Side-chain substitutions in a minibinder against a helix-turn-helix transcriptional regulator

Target sequence (possibly one domain of the full protein): MGIGSRLSELMRHRGTNANELAQKIGVAPTTIYSMIKRDSKKADIEVLIKIARELQVDAEYFCNGTPSASAPAAPSYEDMEELIARNGKNLSAEEKIKLIKLLSELE

Starting minibinder, 92 residues: SERREYIARFIYAIYNGLPYEPAEEAVRRALEEGDAVAALVSYAYLFLTNPGSYDERLRRYRERVERAEGRYSEKQRRAFSLLRLLHERFAQ

Backbone model:
Amino acid sequence: MGIGSRLSELMRHRGTNANELAQKIGVAPTTIYSMIKRDSKKADIEVLIKIARELQVDAEYFCNGTPSASAPAAPSYEDMEELIARNGKNLSAEEKIKLIKLLSELE
Amino acid sequence: SERREYIARFIYAIYNGLPYEPAEEAVRRALEEGDAVAALVSYAYLFLTNPGSYDERLRRYRERVERAEGRYSEKQRRAFSLLRLLHERFAQ
């Protein structure tokens, strides 16, 4: 499922449309239409951030393989130690994202 | 929030295999504003996406985060120590 499909679904749930969204975030409506039509894995990240802010989701919502996060786990250090011990230099994109998310939940 | 926005930029860049040029700027802003989590995440992003690089830019980046270590909580200092170990493995 590409970015356009996720965006279309989100707009449906929020009760908005491409013209309204484009006006609110300050882009041309064709920008939104093109994202939906192409439904590619690539899009302008700055536009995605504006959309995420307006529609009240994390921009992670638009990434494939980014599940909805459960409550932050308190023992995140043990997860990091395990990743370092097992993988060293060969972290996958998903493991890198997991590390970024774990770090972001520290107080 | 501003932190969540650039974390999303990092995740998006990692997911799509794209460079993200403003990571150094994000760390500088985070340190000026006292946002230690943002600094740690930005530092992690740089070496995770550029694992063989030890150029002057990455060294300066780490140095800035290290100078701010006194502002970290105990959990953040421990996380930074683990990140340094991971970074050193990328150096080897």

The site drew on both halves of the target chain. The N-terminal half contributed I3 and a mostly helical stretch from S40 to C63, and the C-terminal half contributed residues from Y77 to L106. Both mixed hydrophobic and charged side chains.

All structures and binding effects described here were computed, and none was measured. Each mutant was built on and compared with the reference, meaning the best design up to that point. The first reference was the starting design, which the model could not place on the target with confidence. Substitutions always refer to the binder.

1. R78H with L83F left the predicted stability of the complex about the same. Both lay in binder helix 5, where one replaced a long cation with a mostly neutral ring and the other made a hydrophobic side chain aromatic. The mutant still had no reliable binding mode, so no contacts could be assigned.

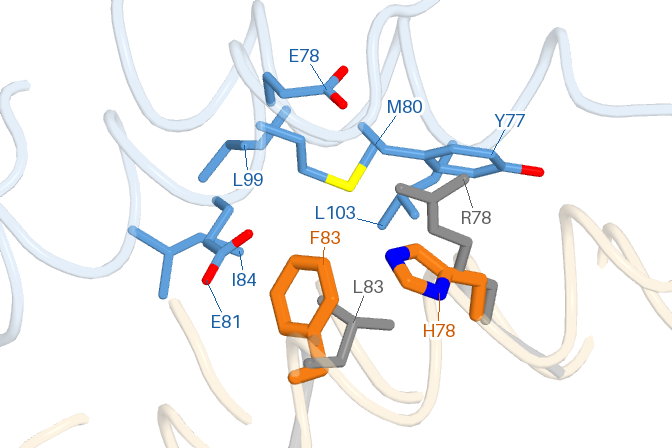
L83F and R78H with target Y77, E81, I84 and L103, showing old side chains in gray, new ones in orange and target residues in blue. In every panel, a dashed line is a polar contact in that particular model; the text counts only contacts that most of the models share.

2. A8E and R89Q made binding neither more nor less likely, by the model. The pair added a negative charge to helix 1 and removed a positive one from helix 5. The binder's placement remained uncertain, and the starting design stayed the reference.

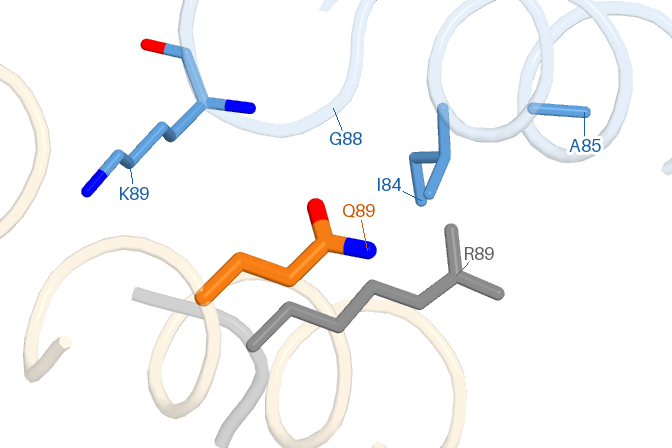
R89Q with target I84, A85, G88 and K89.

3. With R3Y and R4D, the complex was predicted to be less stable. Two arginines at the start of helix 1 gave way to an aromatic ring and an acid. Neither design had a dependable pose, so contacts could not explain the decline, and the mutant was dropped.

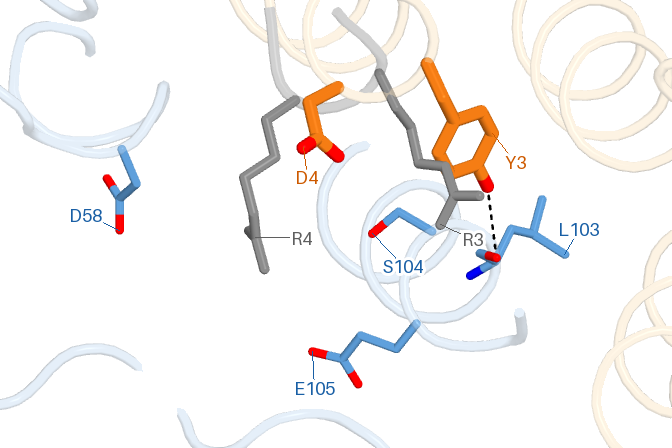
R3Y and R4D with target D58, L103, S104 and E105.

4. Q76K and R78K, in helix 5, produced no appreciable change in predicted binding. Contacts could now be assigned: binder K76 grazed target L106 and E107, and binder K78 lay against target Y77. These contacts by flexible, charged side chains brought no clear advantage, and the reference was retained.

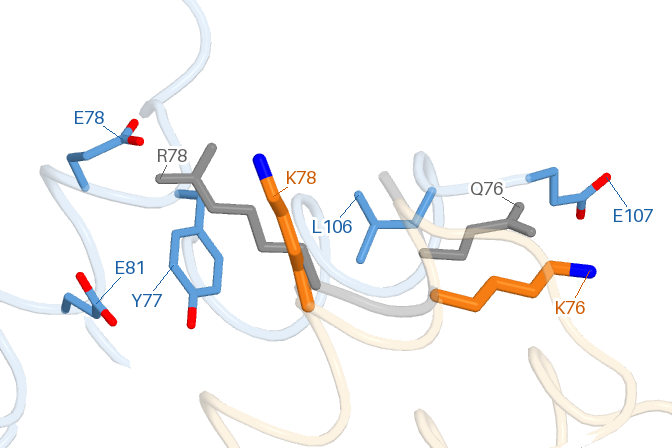
Q76K and R78K with target Y77, E78, L106 and E107.

5. Y15L and N16L were predicted to stabilize the complex greatly. Where the reference had lacked a settled pose, L15 in binder helix 1 packed against target I3, F62 and C63, and L16 met target A43. Replacing a polar amide with leucine may have extended the helix's nonpolar face to suit this hydrophobic patch, although the two effects were not separated. The mutant became the reference.

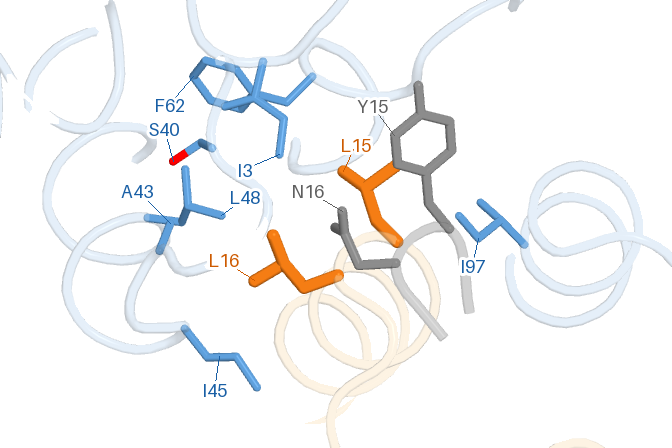
Y15L and N16L with target I3, A43, I45, F62 and I97.

6. I11M was combined with L15Y, which restored the original tyrosine, and the modelled interface improved. Binder I11 had touched target A59, I97 and I100; M11 kept the two isoleucines and exchanged A59 for target E60 and K101. Binder Y15 retained target I3 and C63 and reached I97 in place of F62. Both longer side chains thus spanned the two halves of the target, a plausible source of the gain. Binder R4 also formed a salt bridge with target E60, though near the like charge of K101, while binder R78 lost a backbone hydrogen bond to target Y77. This mutant, carrying I11M and N16L relative to the start, was the new reference.

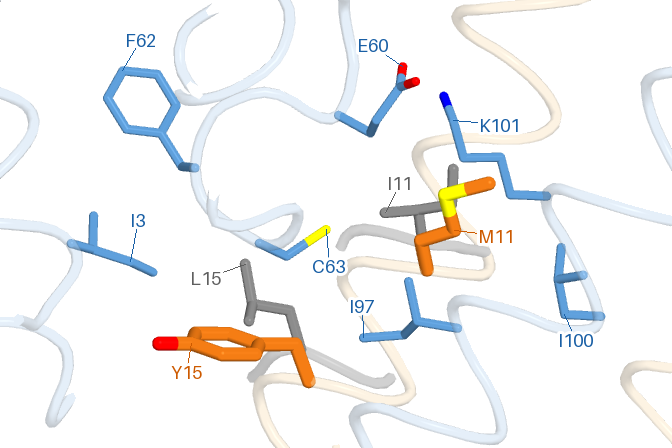
I11M and L15Y with target I3, E60, C63, I97, I100 and K101.

7. V37T and L48E made the design far less likely to bind, by the model. In helix 3 of the reference, V37 rested on target S104, while binder L48 packed against target K96, L99 and I100 and shared a backbone hydrogen bond with K96. The mutant could no longer be placed reliably and was discarded. A carboxylate among those aliphatic groups would be costly to desolvate, even with a lysine nearby, though the threonine may have contributed.

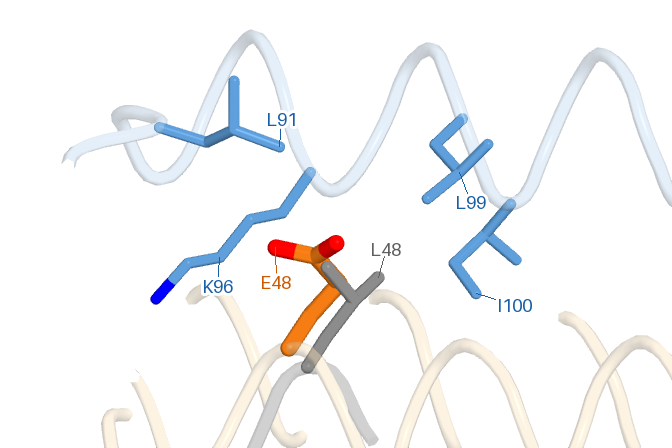
L48E with target L91, K96, L99 and I100.

8. After E5A and A8H in helix 1, the modelled interface deteriorated sharply. Binder E5 had packed on target I49 and A59 and formed a salt bridge with R53; alanine made no lasting contact. Binder A8 had sat against target A59 and E60, whereas H8 touched I49 and A59 and hydrogen-bonded to D58. The salt bridge from binder R4 to target E60 also disappeared. Lost charge pairing probably outweighed the new hydrogen bond, and the mutant was not kept.

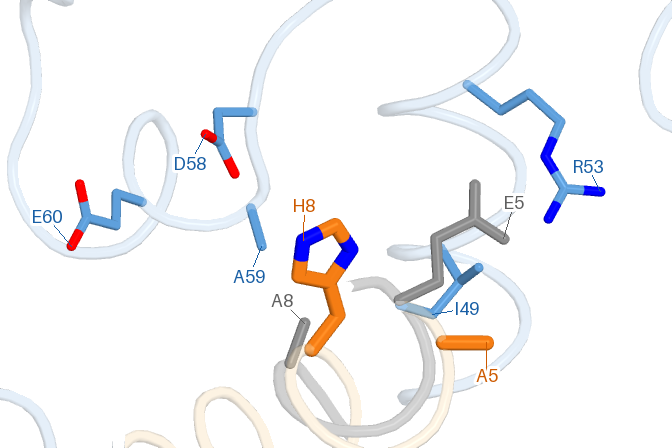
A8H and E5A with target I49, R53, D58, A59 and E60.

9. L48A with L83I was predicted to destabilize the complex strongly. Binder A48 preserved the backbone hydrogen bond and packing with target K96 but no longer reached L99 or I100. In helix 5, I83 only brushed target L103, on which leucine had packed. Binder Y12 also lost a hydrogen bond to the backbone of target F62. Together with mutant 7, this suggested that binder position 48 needed hydrophobic bulk, although neither mutant tested it alone. The reference stood.

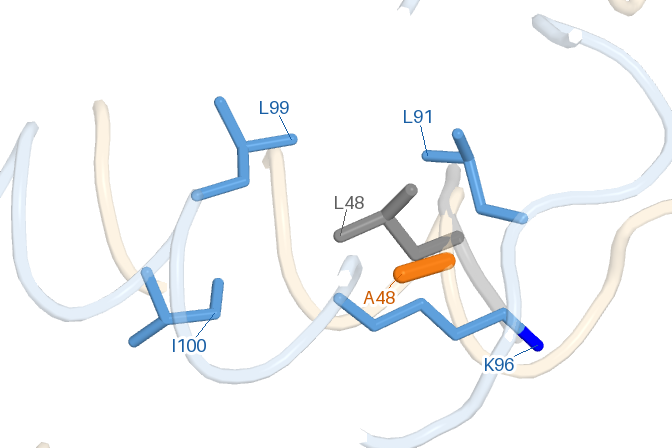
L48A with target L91, K96, L99 and I100.

10. Y45I and L82F lowered the predicted stability of the complex considerably. Binder I45, in helix 3, packed on target I100, which tyrosine had only skimmed. F82, in helix 5, kept the leucine's contacts with target Y77, M80, E81 and I84 and added L99. These local gains did not explain the outcome. The new shapes may have shifted the binder, since its R4 lost the salt bridge to target E60. Neither substitution was carried forward.

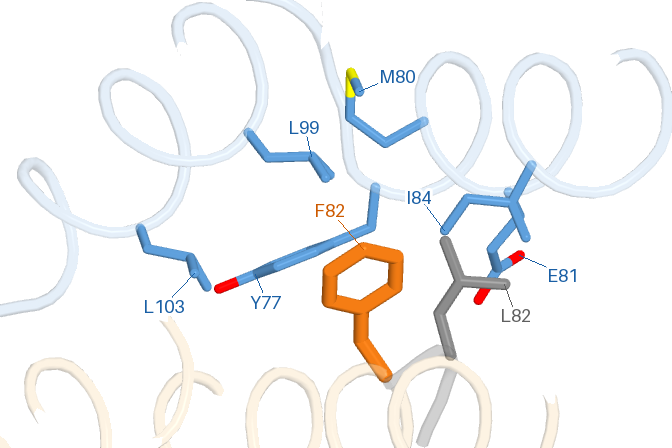
L82F with target Y77, M80, E81, I84 and L99.

11. The model rated the mutant with Y15F and Q76L much less likely to bind. Binder F15 touched the same target residues as tyrosine, I3, C63 and I97. L76 packed on target L106, where glutamine had made glancing contact with L106 and E107. Binder Y12 again lost its hydrogen bond to the target F62 backbone, but the contacts at the substituted positions offered no clear reason for so large a decline. The reference was unchanged.

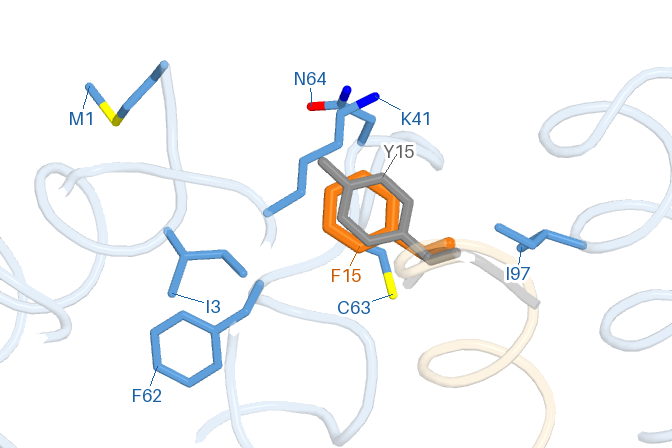
Y15F with target I3, F62, C63 and I97.

12. I7P and A44Q were predicted to be strongly destabilizing. Binder I7 had packed on target S104, and A44, in helix 3, had lightly touched target I100 and L103. The mutant had no dependable pose and was rejected. Proline lacks the amide hydrogen needed within a helix and may have distorted helix 1, while glutamine may have crowded a nonpolar space that accommodated alanine.

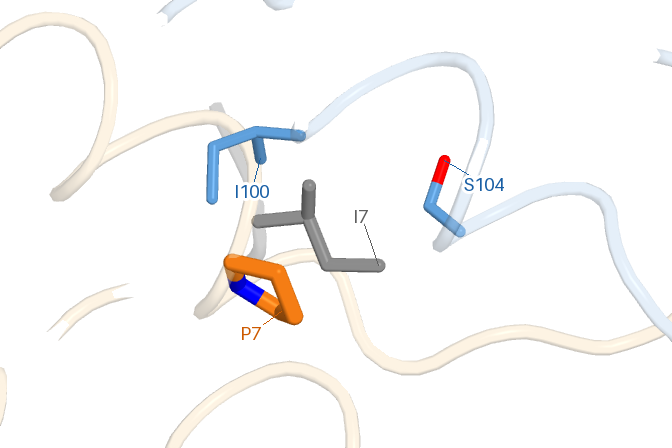
I7P, with the mutant laid onto the reference pose, beside target I100 and S104.

13. With L40N and L82V, the modelled interface deteriorated. Position 40, in binder helix 3, remained marginal: leucine grazed target L103, and asparagine grazed L103 and L106. The shorter V82 held target M80 and E81 but lost Y77 and I84, and neighboring binder L83 came away from target L103. Since the larger phenylalanine had also fared poorly, leucine seemed the best fit tried at position 82, though each comparison included a second substitution. The mutant was set aside.

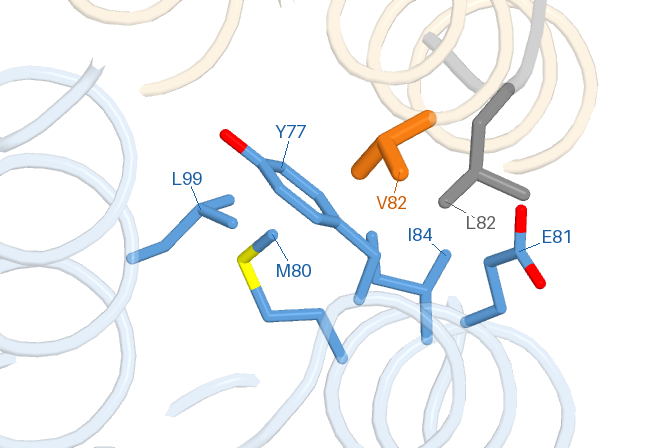
L82V with target Y77, M80, E81, I84 and L99.

14. A8K and R89K made binding less likely, by the model. Binder K8 touched target I49 and A59, lost the alanine's contact with E60, and brought a positive charge close to target R53. The salt bridge of binder R4 with target E60 was also lost. In helix 5, binder R89 had just reached target K89; its lysine replacement packed on target I84, A85 and G88 and hydrogen-bonded to the A85 backbone. Repulsion near R53 may have outweighed those gains, and the reference was kept.

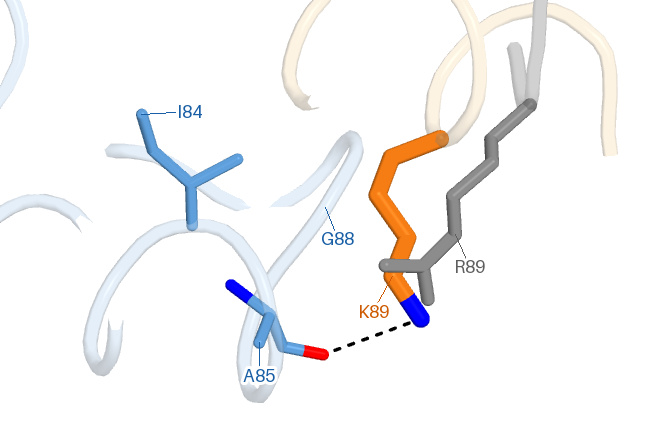
R89K with target I84, A85 and G88.

15. A8I with L86M had little effect on the predicted stability of the complex. Like histidine and lysine, binder I8 contacted target I49 and A59 rather than A59 and E60, and binder E5 lost its packing on I49 and A59. M86, in helix 5, kept target I84 and added L99. Size alone therefore seemed not to explain the earlier results at position 8, unless methionine offset a penalty here. The reference remained in place.

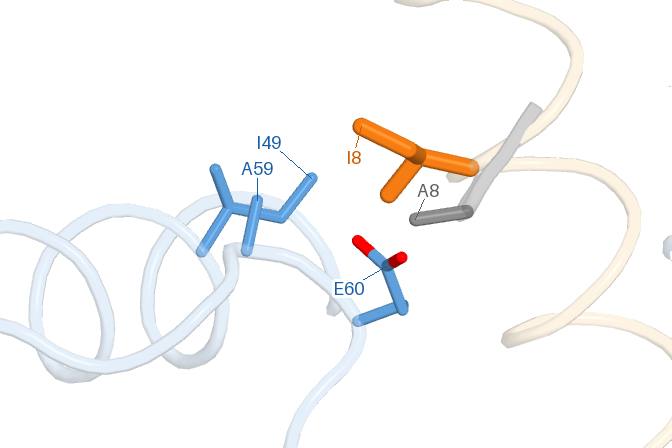
A8I with target I49, A59 and E60.

16. I7V and E21P were predicted to stabilize the complex. Binder V7 packed on target S104 as isoleucine had, and position 21, in helix 2, made no persistent target contact as either glutamate or proline. The contacts did not account for the gain. One possibility was that proline, which is often well tolerated in the first turn of a helix, stiffened the binder there. Both substitutions passed into the new reference.

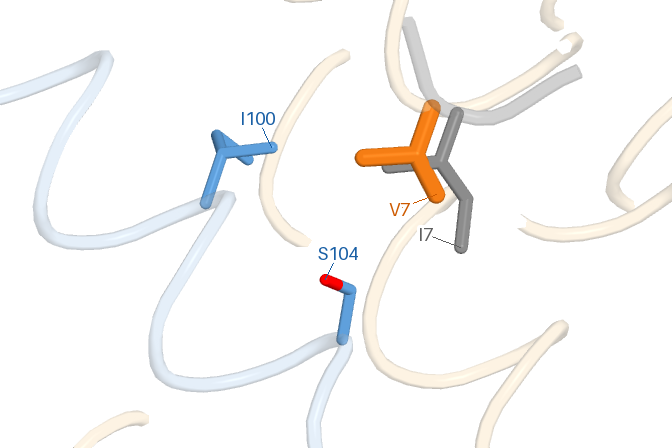
I7V with target I100 and S104.

17. M11V and L85D were predicted to destabilize the complex. Binder M11 had contacted target E60, C63, I97, I100 and K101, whereas valine reached only I97. Binder L85, in helix 5, had packed on target E81 and I84, and aspartate made no stable contact. Lost packing at either position could explain the decline, and an acid would be a poor partner for target E81. The mutant was dropped.

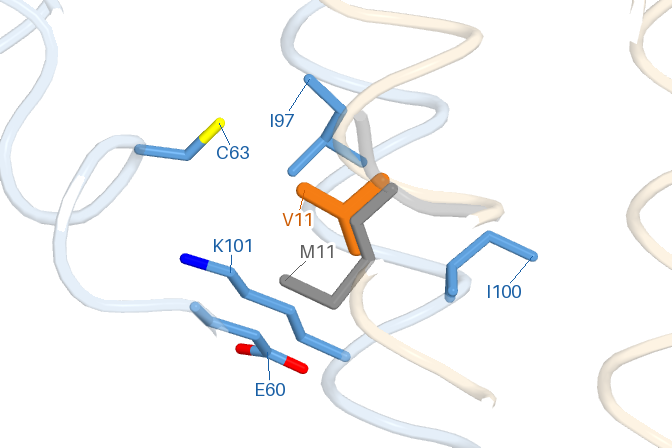
M11V with target E60, C63, I97, I100 and K101.

18. The modelled interface deteriorated markedly with R9M and Y15I, both in helix 1. Binder R9 had packed on target I45, E46 and I49 and formed a salt bridge with E46, despite lying near target R53. Methionine lost the bridge and the I45 contact. Binder I15 kept target C63 and I97 but traded I3 for A59, and binder A8 lifted off target A59 and E60. The helix appeared to have seated less well without its arginine and tyrosine, and the reference was retained.

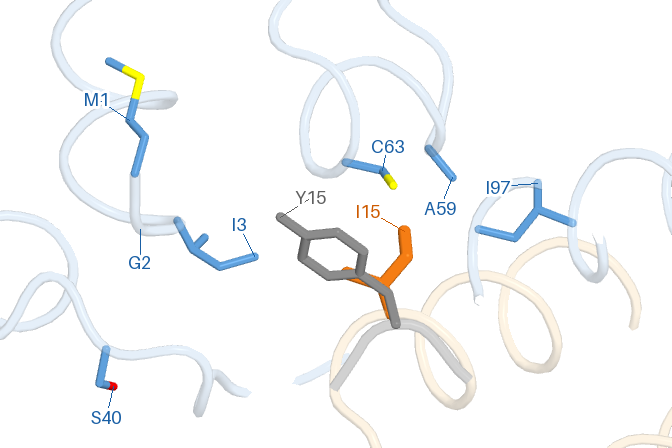
Y15I with target I3, A59, C63 and I97.

19. R9Y and L18I left the design less likely to bind, by the model. Binder Y9 preserved the packing on target I45, E46 and I49 but replaced the salt bridge to E46 with a hydrogen bond. In the loop after helix 1, I18 touched target I45 just as leucine had. As in mutant 18, the decline was consistent with a preference for a positive charge opposite E46. The reference did not change.

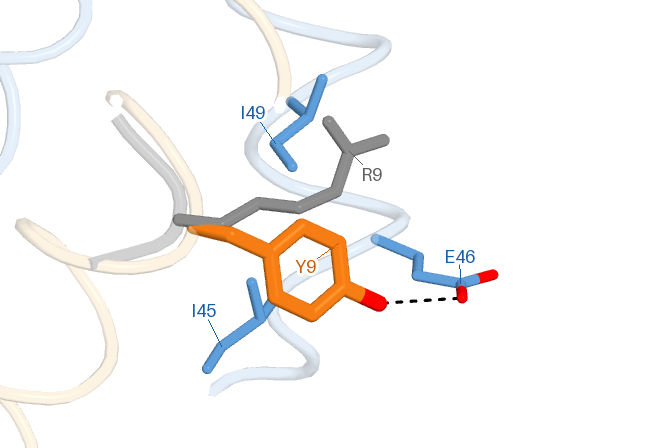
R9Y with target I45, E46 and I49.

The best design overall was mutant 16, which differed from the start by I7V, I11M, N16L and E21P. It had a confidently modelled interface and was predicted to bind far better than the starting design.

Final sequence: SERREYVARFMYAIYLGLPYPPAEEAVRRALEEGDAVAALVSYAYLFLTNPGSYDERLRRYRERVERAEGRYSEKQRRAFSLLRLLHERFAQ

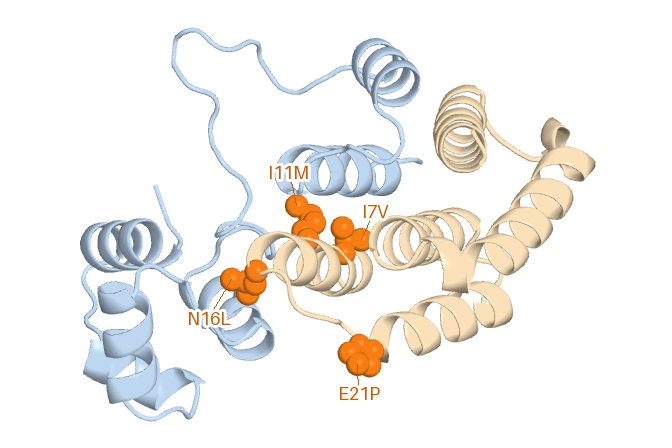
The final complex, with the target in pale blue, the binder in pale orange and the side chains that differ from the start as orange spheres.

Because every mutant carried two substitutions, preferences at single positions remained inferences. The predictions favored a largely hydrophobic face on binder helix 1: a long, flexible M11 reaching target C63, I97 and I100, tyrosine at 15 against target I3, C63 and I97, and leucine at 16 against target A43. Binder Y12, never varied, packed broadly between target I45 and C63 and hydrogen-bonded to the backbone of A59 and F62. Beside this core, the model favored complementary charges, with binder E5 opposite target R53 and binder R9 opposite target E46.

On the target's C-terminal half, the predictions favored medium-sized aliphatic side chains: binder L48 against target K96, L99 and I100, L82 against target Y77, M80 and E81, and L85 against target E81 and I84. They disfavored designs that shortened these anchors or placed acids at 48 or 85, a lysine at 8 near target R53, or a proline within helix 1. Extra hydrophobic contacts did not by themselves improve predicted binding, and designs with phenylalanine at 15 or 82 fared much worse than those with tyrosine and leucine.